# Mutating a minibinder against a Sutterellaceae rubredoxin

The starting design was a 71-residue minibinder, two helices joined by a loop, modelled against a rubredoxin from Sutterellaceae.

The target sequence: MAQETIDRLLDRLNRERIGAETKMQCKVCWYVYDPKQGCEEFDIAPDTPFYDLPDFFTCPGCGNEKAGFIPLNSDEEPAQ

The starting design: SPPSLAEAIRIIRRLDREFNRRIRRVLRRAGFGEDDDDVDAVPEDAAREIMRLQDEHMRQIYAVFRAARAS

Modelled complex:
């Protein structure tokens, strides 16, 4: 089984978990993508859901691939 | 003692490898071979198990994050 096929499966299953305001955290450098803020480095405007980011999006902190981000549900977010 | 950043990255990579190994095992039991690439054909019971595995994986990743932040 190719890893790319597994990544596609996980992406499909995770679409139901990733809402328009769901924050996503890089598993490598722990950079947090916040849809409300977007990402200036990639010219991503505020209010852009993670699932709308281009497939070539990479972590601005370490360059990790988009598939290496994990959703932060409100229940699982660290206390501020 | 809490892990350094480098140790946390190594732990996370190990957890990712184990997670992918478990996903492959579920797919094999569901009849998906290495040539299968139709992700929409995965049976619902296999998909539910994969989502359960991912929930566990996310909790493990969060625990590593939390431990590393304590350092």
């Amino acid at each position: 089984m190719a890893q790319e096929t597994i990544d596609r499966l996980l992406d499909r299953l995770n679409r139901e978990r990733i809402g328009a305001e769901t924050k996503m955290q890089c598993k490598v450098c722990w950079y947090v993508y916040d849809p409300k803020q977007g990402c200036e480095e990639f010219d991503i405007a505020p209010d852009t859901p993670f699932y709308d980011l281009p497939d070539f999006f990479t972590c601005p902190g370490c360059g990790n691939e988009k598939a290496g981000f994990i959703p932060l549900n409100s229940d699982e977010e660290p206390a501020q | 003692s809490p892990p350094s950043l480098a140790e946390a990255i190594r732990i996370i990579r190990r957890l990712d490898r184990e997670f992918n190994r478990r996903i492959r095992r579920v797919l094999r039991r569901a009849g998906f071979g290495e040539d299968d690439d139709d992700v929409d054909a995965v049976p619902e019971d296999a998909a539910r198990e994969i989502m359960r595995l991912q929930d566990e994986h996310m909790r493990q990743i969060y625990a590593v994050f939390r431990a590393a932040r304590a350092s």

All structures and binding changes here were predicted by computation, and none was confirmed by measurement.

Let's see how the design sat. At one end, binder Leu5, Ala8, Ile12, Phe65 and Ala68 gathered around target Trp30, with binder Met58, Ile61 and Tyr62 covering target Ile70. At the other end, both helices and the loop met the target's N-terminal helix along Ile6, Leu9, Leu10 and Leu13. Binder Asp16, Asp40 and Asp55 formed salt bridges with target Lys27, Arg12 and Arg17, respectively.

Each candidate carried one mutation to the best design so far, initially the starting design, and only predicted improvements were carried forward.

1. We begin with D36S, at a loop aspartate that only grazed target Thr5. Relative to the starting design, it made the predicted interaction neither stronger nor weaker. Serine grazed Thr5 too, which suggested that the negative charge had been adding little.

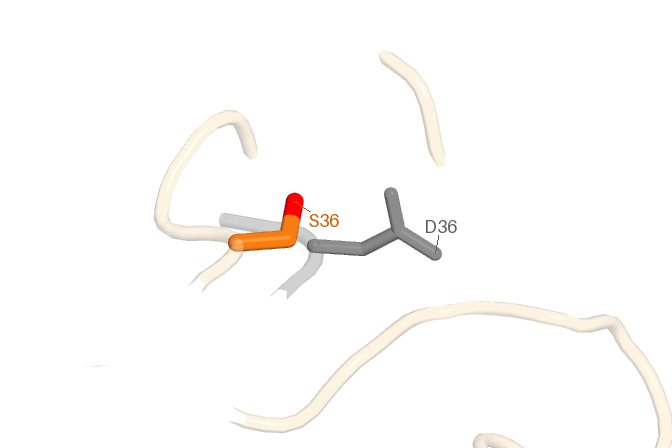
Close-up of D36S, with the old side chain gray and the new one orange; target residues, blue in close-ups, are too distant to be drawn here. Each close-up shows one of several predicted models, with close polar atoms joined by dashes; some don't hold up in repeat predictions, and the text doesn't count them.

2. Next came N20F, in the first helix, where asparagine had hydrogen-bonded to target Gln3. The candidate was predicted to bind about as tightly as the best design so far. The ring lay against target Gln3, Ile6 and Leu10, while binder Leu27 reached target Ile6 and binder Ala47 reached target Leu13. The added nonpolar contact may only have repaid the lost hydrogen bond.

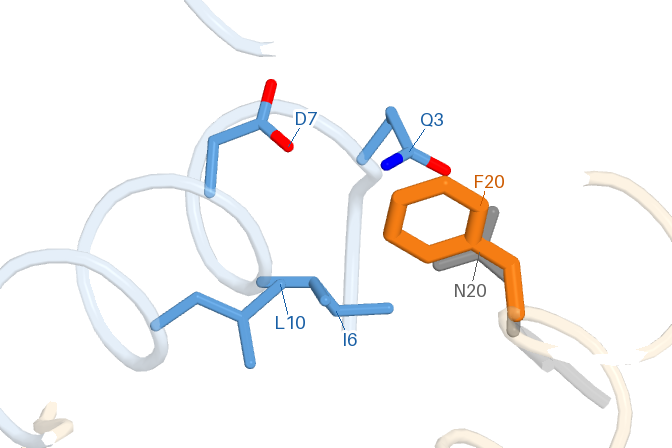
N20F, shown with target Gln3, Ile6, Asp7 and Leu10.

3. Y62F removed the hydroxyl from a second-helix tyrosine that touched target Ile70, Leu72 and Glu76 and hydrogen-bonded to the backbone of Pro71. The computed verdict for binding was no change. Phenylalanine stayed against Ile70 and Leu72 but gave up the bond and the Glu76 contact, so the hydroxyl appeared dispensable.

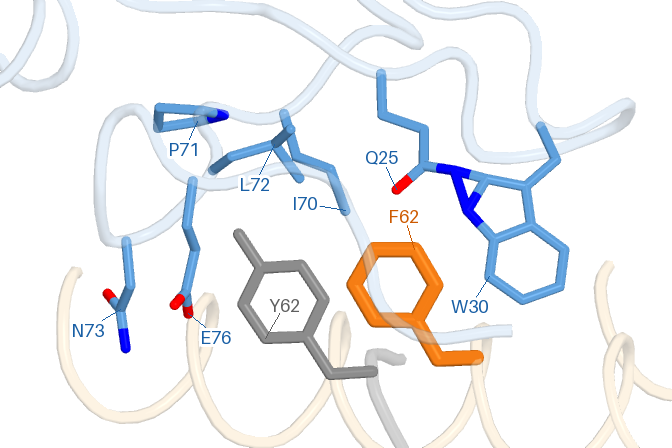
Y62F among target residues including Ile70, Pro71, Leu72 and Glu76.

4. R28I replaced a first-helix arginine that had no lasting contact with the target. It left the modelled interaction about as strong as before. Isoleucine found no partner either, and a hydrophobic side chain presumably offered little with nothing to bury itself against.

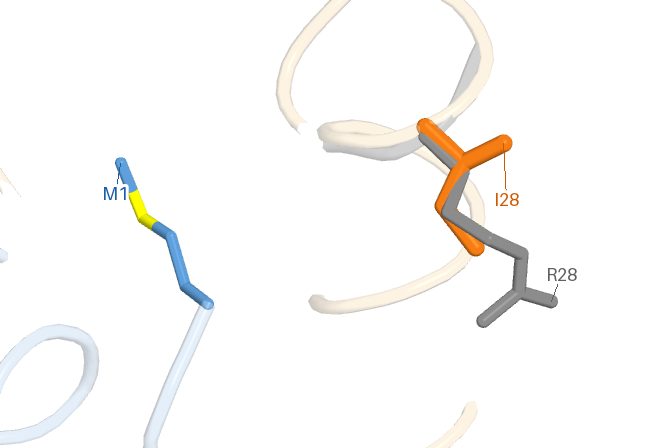
R28I, shown with target Met1.

5. M58S shortened a second-helix methionine that rested on target Ile70 and Pro71. The resulting binder was predicted to hold about as tightly as the best design so far. Serine only brushed those residues, and the surrounding contacts shifted: binder Ala8 and Ile12 left target Trp30, binder Arg69 met it, and binder Phe65 reached target Lys27. These gains and losses may have cancelled.

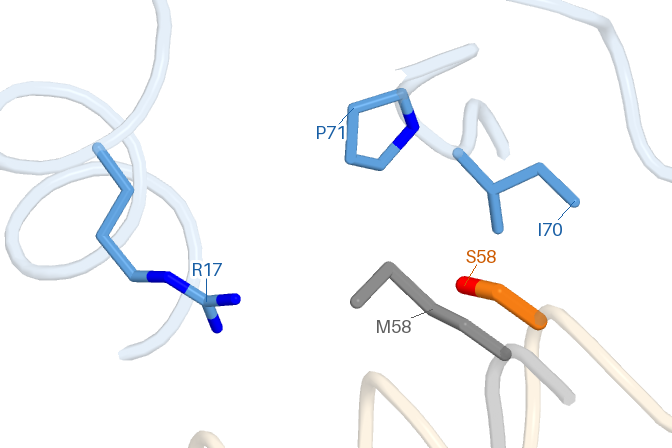
M58S, with target Arg17, Ile70 and Pro71.

6. R28E reversed the charge of binder Arg28, the arginine without a steady partner. The prediction for binding was no change. Glutamate also stayed clear of the target. Although binder Ile12 lost touch with target Trp30, and binder Ile23 with target Ile6, position 28 seemed indifferent to charge.

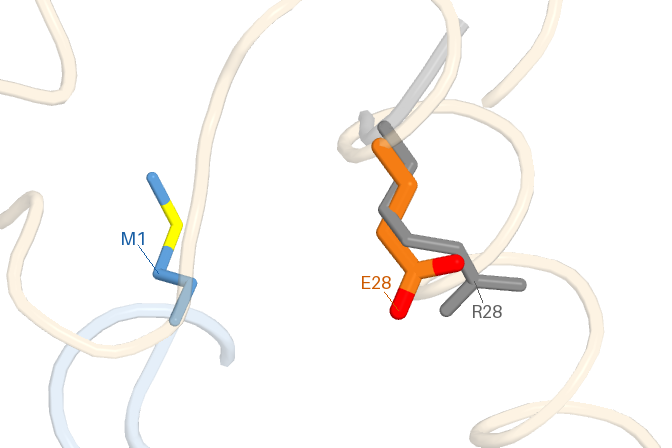
R28E, shown with target Met1.

7. D40E lengthened the loop aspartate that formed a salt bridge with target Arg12. Relative to the best design so far, the computed interaction was neither stronger nor weaker. Glutamate kept the bridge and also leaned against the arginine. Two flexible side chains could probably absorb the extra methylene.

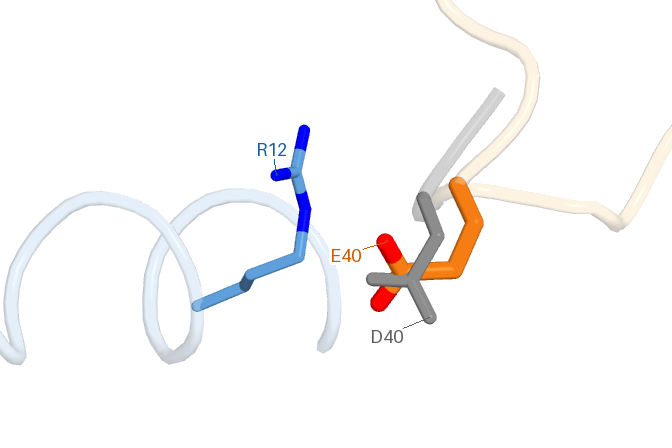
D40E beside target Arg12.

8. D37N neutralized a loop aspartate whose backbone hydrogen-bonded to target Arg8. Predicted affinity stayed about level. Asparagine kept that bond, as you would expect of a main-chain interaction, which likely explained the tolerance. Farther away, binder Tyr62 left target Ile70 and moved its hydrogen bond from the backbone of target Pro71 to that of Glu76.

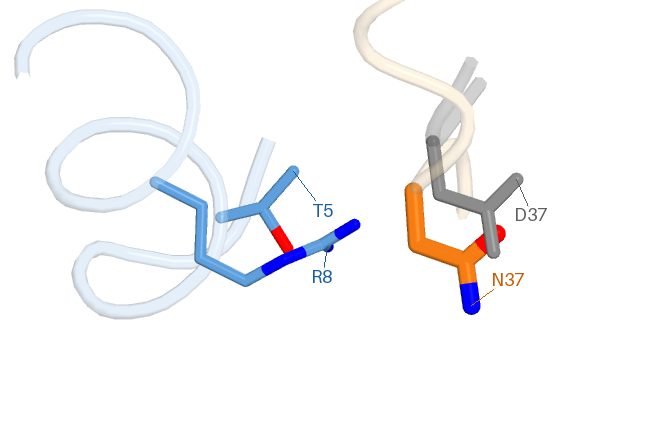
D37N, with target Thr5 and Arg8.

9. N20L returned to binder Asn20, the hydrogen-bond partner of target Gln3. The computed verdict was no change. Leucine touched Gln3 without bonding to it, and binder Ile23 lost contact with target Ile6. As with phenylalanine, exchanging a polar contact for a nonpolar one looked like an even trade.

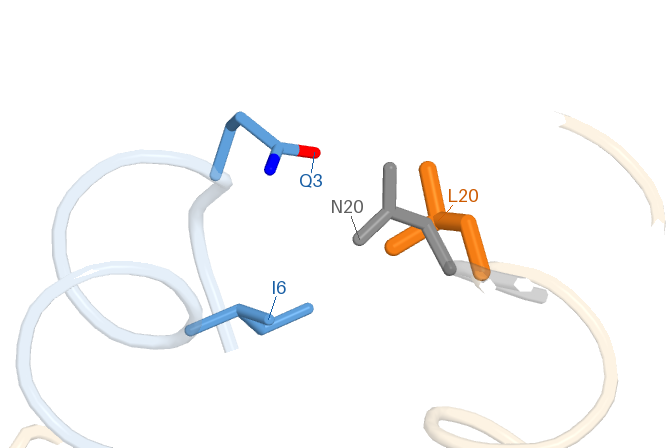
N20L, with target Gln3 and Ile6.

10. L5K put a lysine near the start of the first helix, where leucine had rested against target Trp30. It made the predicted interaction far stronger, and this candidate became the best design so far. Lysine still lay against Trp30. Elsewhere, binder Leu27, Ala47 and Phe65 gained contacts with target Ile6, Leu13 and Ala79, respectively, while binder Ile12 and Tyr62 lost theirs with target Trp30 and Leu72. A long, positive side chain may have suited both the electron-rich ring and the target's acidic C-terminal tail, but the contacts alone did not explain so large a gain.

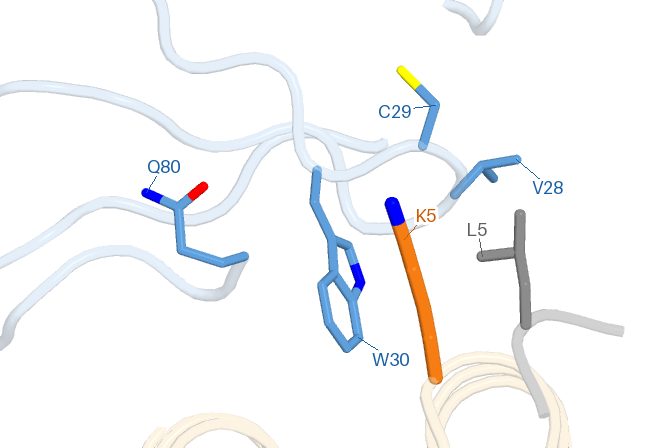
L5K, with target Val28, Cys29, Trp30 and Gln80.

11. With Lys5 in place, E34P changed a loop glutamate that only skimmed target Met1 and Ala2. The candidate was predicted to bind as tightly as the best design so far. Position 34 now made a main-chain hydrogen bond with the backbone of Ala2, but neither that nor proline's rigidity appeared to add much.

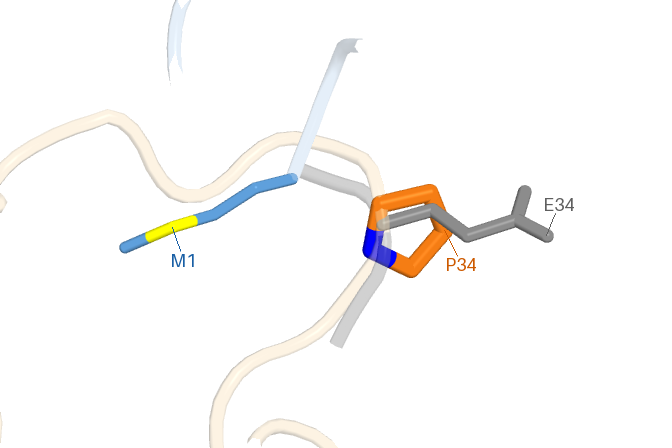
E34P beside target Met1.

12. F65L replaced the second-helix phenylalanine that sat among target Gln25, Trp30, Ile70 and Ala79. The computed verdict was impaired binding, so phenylalanine stayed. Of those partners, leucine reached only Trp30, and binder Arg69 also lost its hydrogen bond to the backbone of target Glu77. Leucine was probably too small to span the surface that the flat ring had covered.

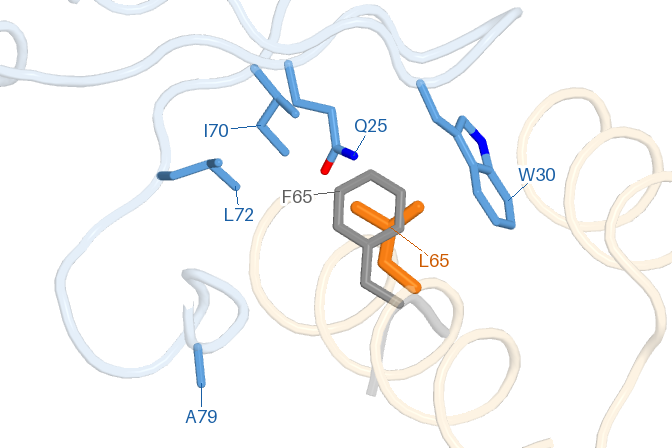
F65L among target Gln25, Trp30, Ile70, Leu72 and Ala79.

13. F32L made the same substitution in the loop, where phenylalanine lay against target Met1. The modelled interaction became neither stronger nor weaker. Leucine hardly reached Met1, while binder Val39 gained target Arg12 and binder Ala47 lost target Leu13. Contact with a chain end, which is often mobile, may have been worth little.

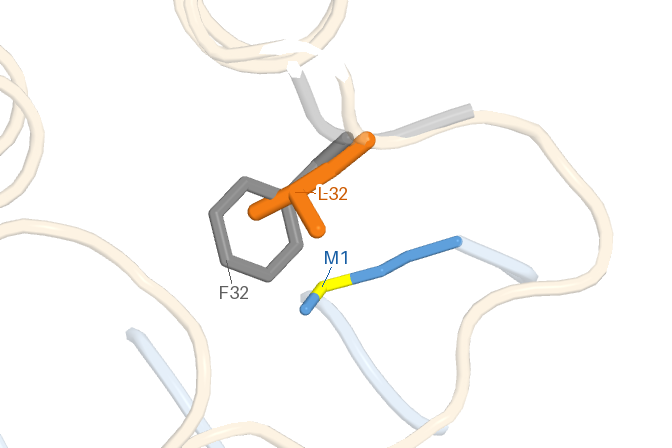
F32L beside target Met1.

14. D55N took the charge from the second-helix aspartate that formed a salt bridge with target Arg17. The result was predicted to be a looser binder and was set aside. Asparagine still hydrogen-bonded to Arg17, but the ion pair was gone, as were the contacts of binder Ala47 with target Leu13 and binder Phe65 with target Ala79. Since the two side chains are so alike in size, charge was the likely cause.

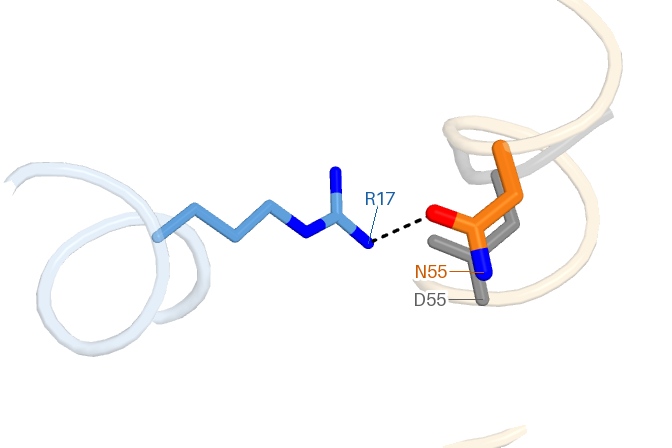
D55N beside target Arg17.

15. K5R exchanged the lysine lying against target Trp30 for arginine. The prediction was no change in binding, and lysine was retained. Arginine kept the Trp30 contact and added a hydrogen bond to the backbone of target Cys29. What the two residues shared, a long chain with a positive tip, seemed to matter more than that bond.

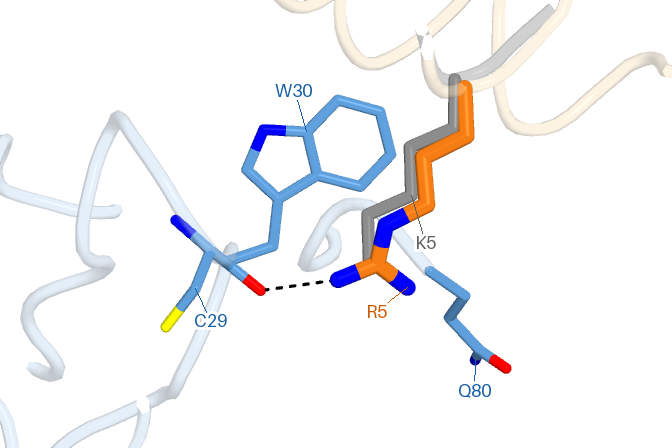
K5R, with target Cys29, Trp30 and Gln80.

16. Q54N shortened a second-helix glutamine that touched target Asn14 and hydrogen-bonded to target Arg17. It made the predicted interaction stronger, and the candidate, now L5K/Q54N, became the best design so far. Asparagine hydrogen-bonded to Asn14 instead. Binder Met51 also settled against Asn14 while losing its backbone bond to Arg17, and binder Ile50 left target Leu13. The shorter amide may have allowed a closer fit around Asn14.

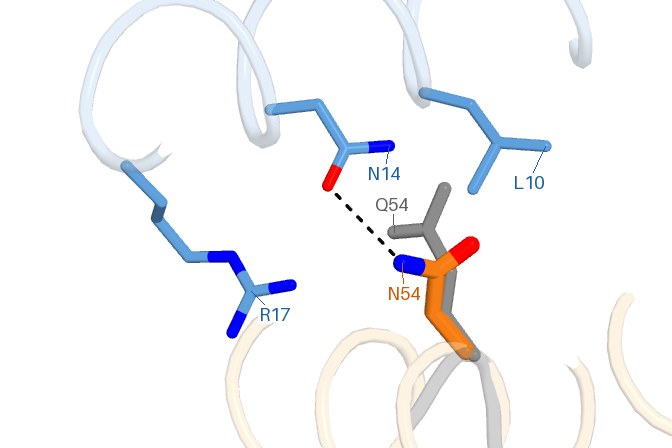
Q54N, with target Leu10, Asn14 and Arg17.

17. On that background, F65M replaced the ring that still touched target Gln25, Trp30, Ile70 and Ala79. This binder was predicted to be far looser and was dropped. Methionine touched only target Lys27 and Trp30. Hydrogen bonds from binder His57 to target Lys27 and from binder Tyr62 to target Asn73 also disappeared. Taken with the leucine result, this suggested that the site needed the ring's breadth and stiffness as well as its hydrophobicity.

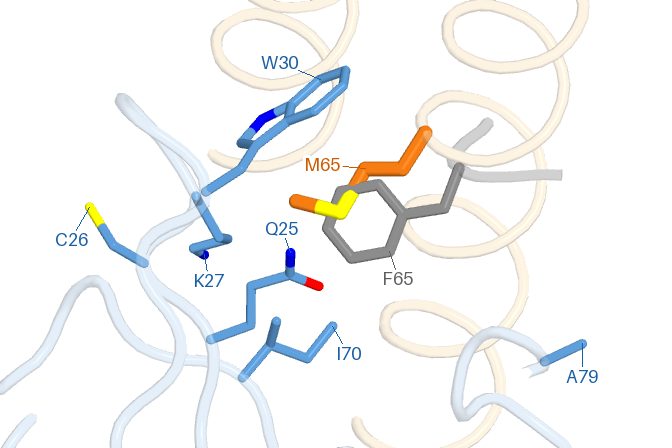
F65M among target residues including Gln25, Lys27, Trp30, Ile70 and Ala79.

18. E34P came up again, this time with binder Glu34 already hydrogen-bonded to target Ala2, backbone to backbone. The computed verdict was no change. Proline preserved the bond, which suggested that the main chain was doing the work here.

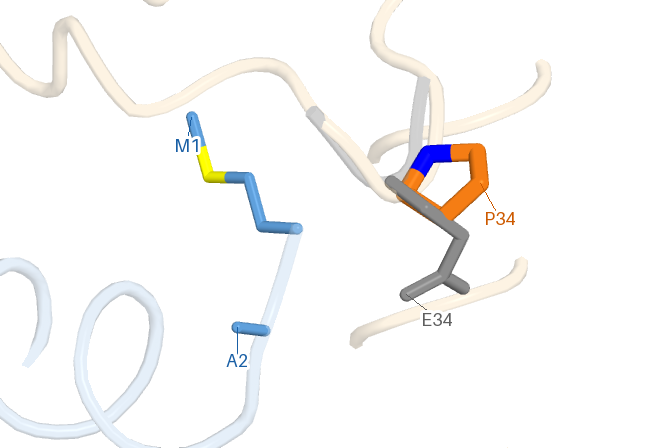
E34P, with target Met1 and Ala2.

19. R66H replaced a second-helix arginine that formed a salt bridge with target Glu76. Relative to the best design so far, it made the predicted interaction far weaker, and arginine stayed. Histidine made no lasting contact. Binder Lys5 gained target Cys29, but binder Tyr62, Phe65 and Arg69 lost contacts with target Asn73, Ala79 and Glu77, respectively. Shorter and mostly uncharged, histidine probably could not hold the acidic tail in place for its neighbours.

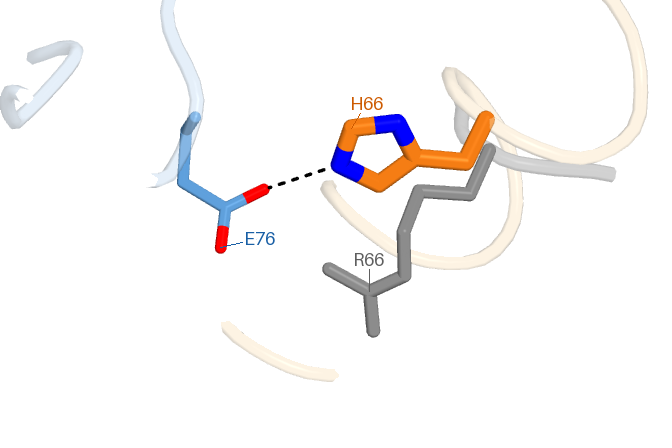
R66H, shown with target Glu76.

The best design overall was therefore L5K/Q54N. It was predicted to bind far better than the starting design, and its interface was modelled with confidence.

Its sequence: SPPSKAEAIRIIRRLDREFNRRIRRVLRRAGFGEDDDDVDAVPEDAAREIMRLNDEHMRQIYAVFRAARAS

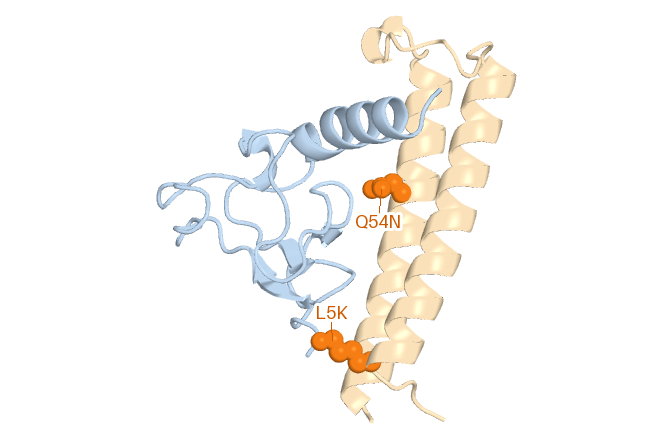
The whole final complex, with the target pale blue, the binder pale orange and the side chains from L5K/Q54N as orange spheres.

So what does this target want from a binder? Around target Trp30, the predictions favored a long, positive side chain at binder position 5, with lysine and arginine about equal. They also favored phenylalanine at position 65, spanning target Gln25, Trp30, Ile70 and Ala79. Next to it, they favored arginine at position 66, paired with Glu76 in the target's acidic tail.

Along the target's N-terminal helix, the preferred residues were asparagine at binder position 54, bonded to target Asn14, and aspartate at position 55, paired with target Arg17. Binder Phe19, Ile23, Val39, Val42 and Met51 covered that helix's nonpolar face, although no mutation tested their importance.

The substitutions tried at binder positions 20, 28, 58 and 62, and in the loop, made little predicted difference, even when they added contacts. What the predictions argued against was trading the Phe65 ring for leucine or methionine, neutralizing Asp55, or giving up the reach and charge of Arg66.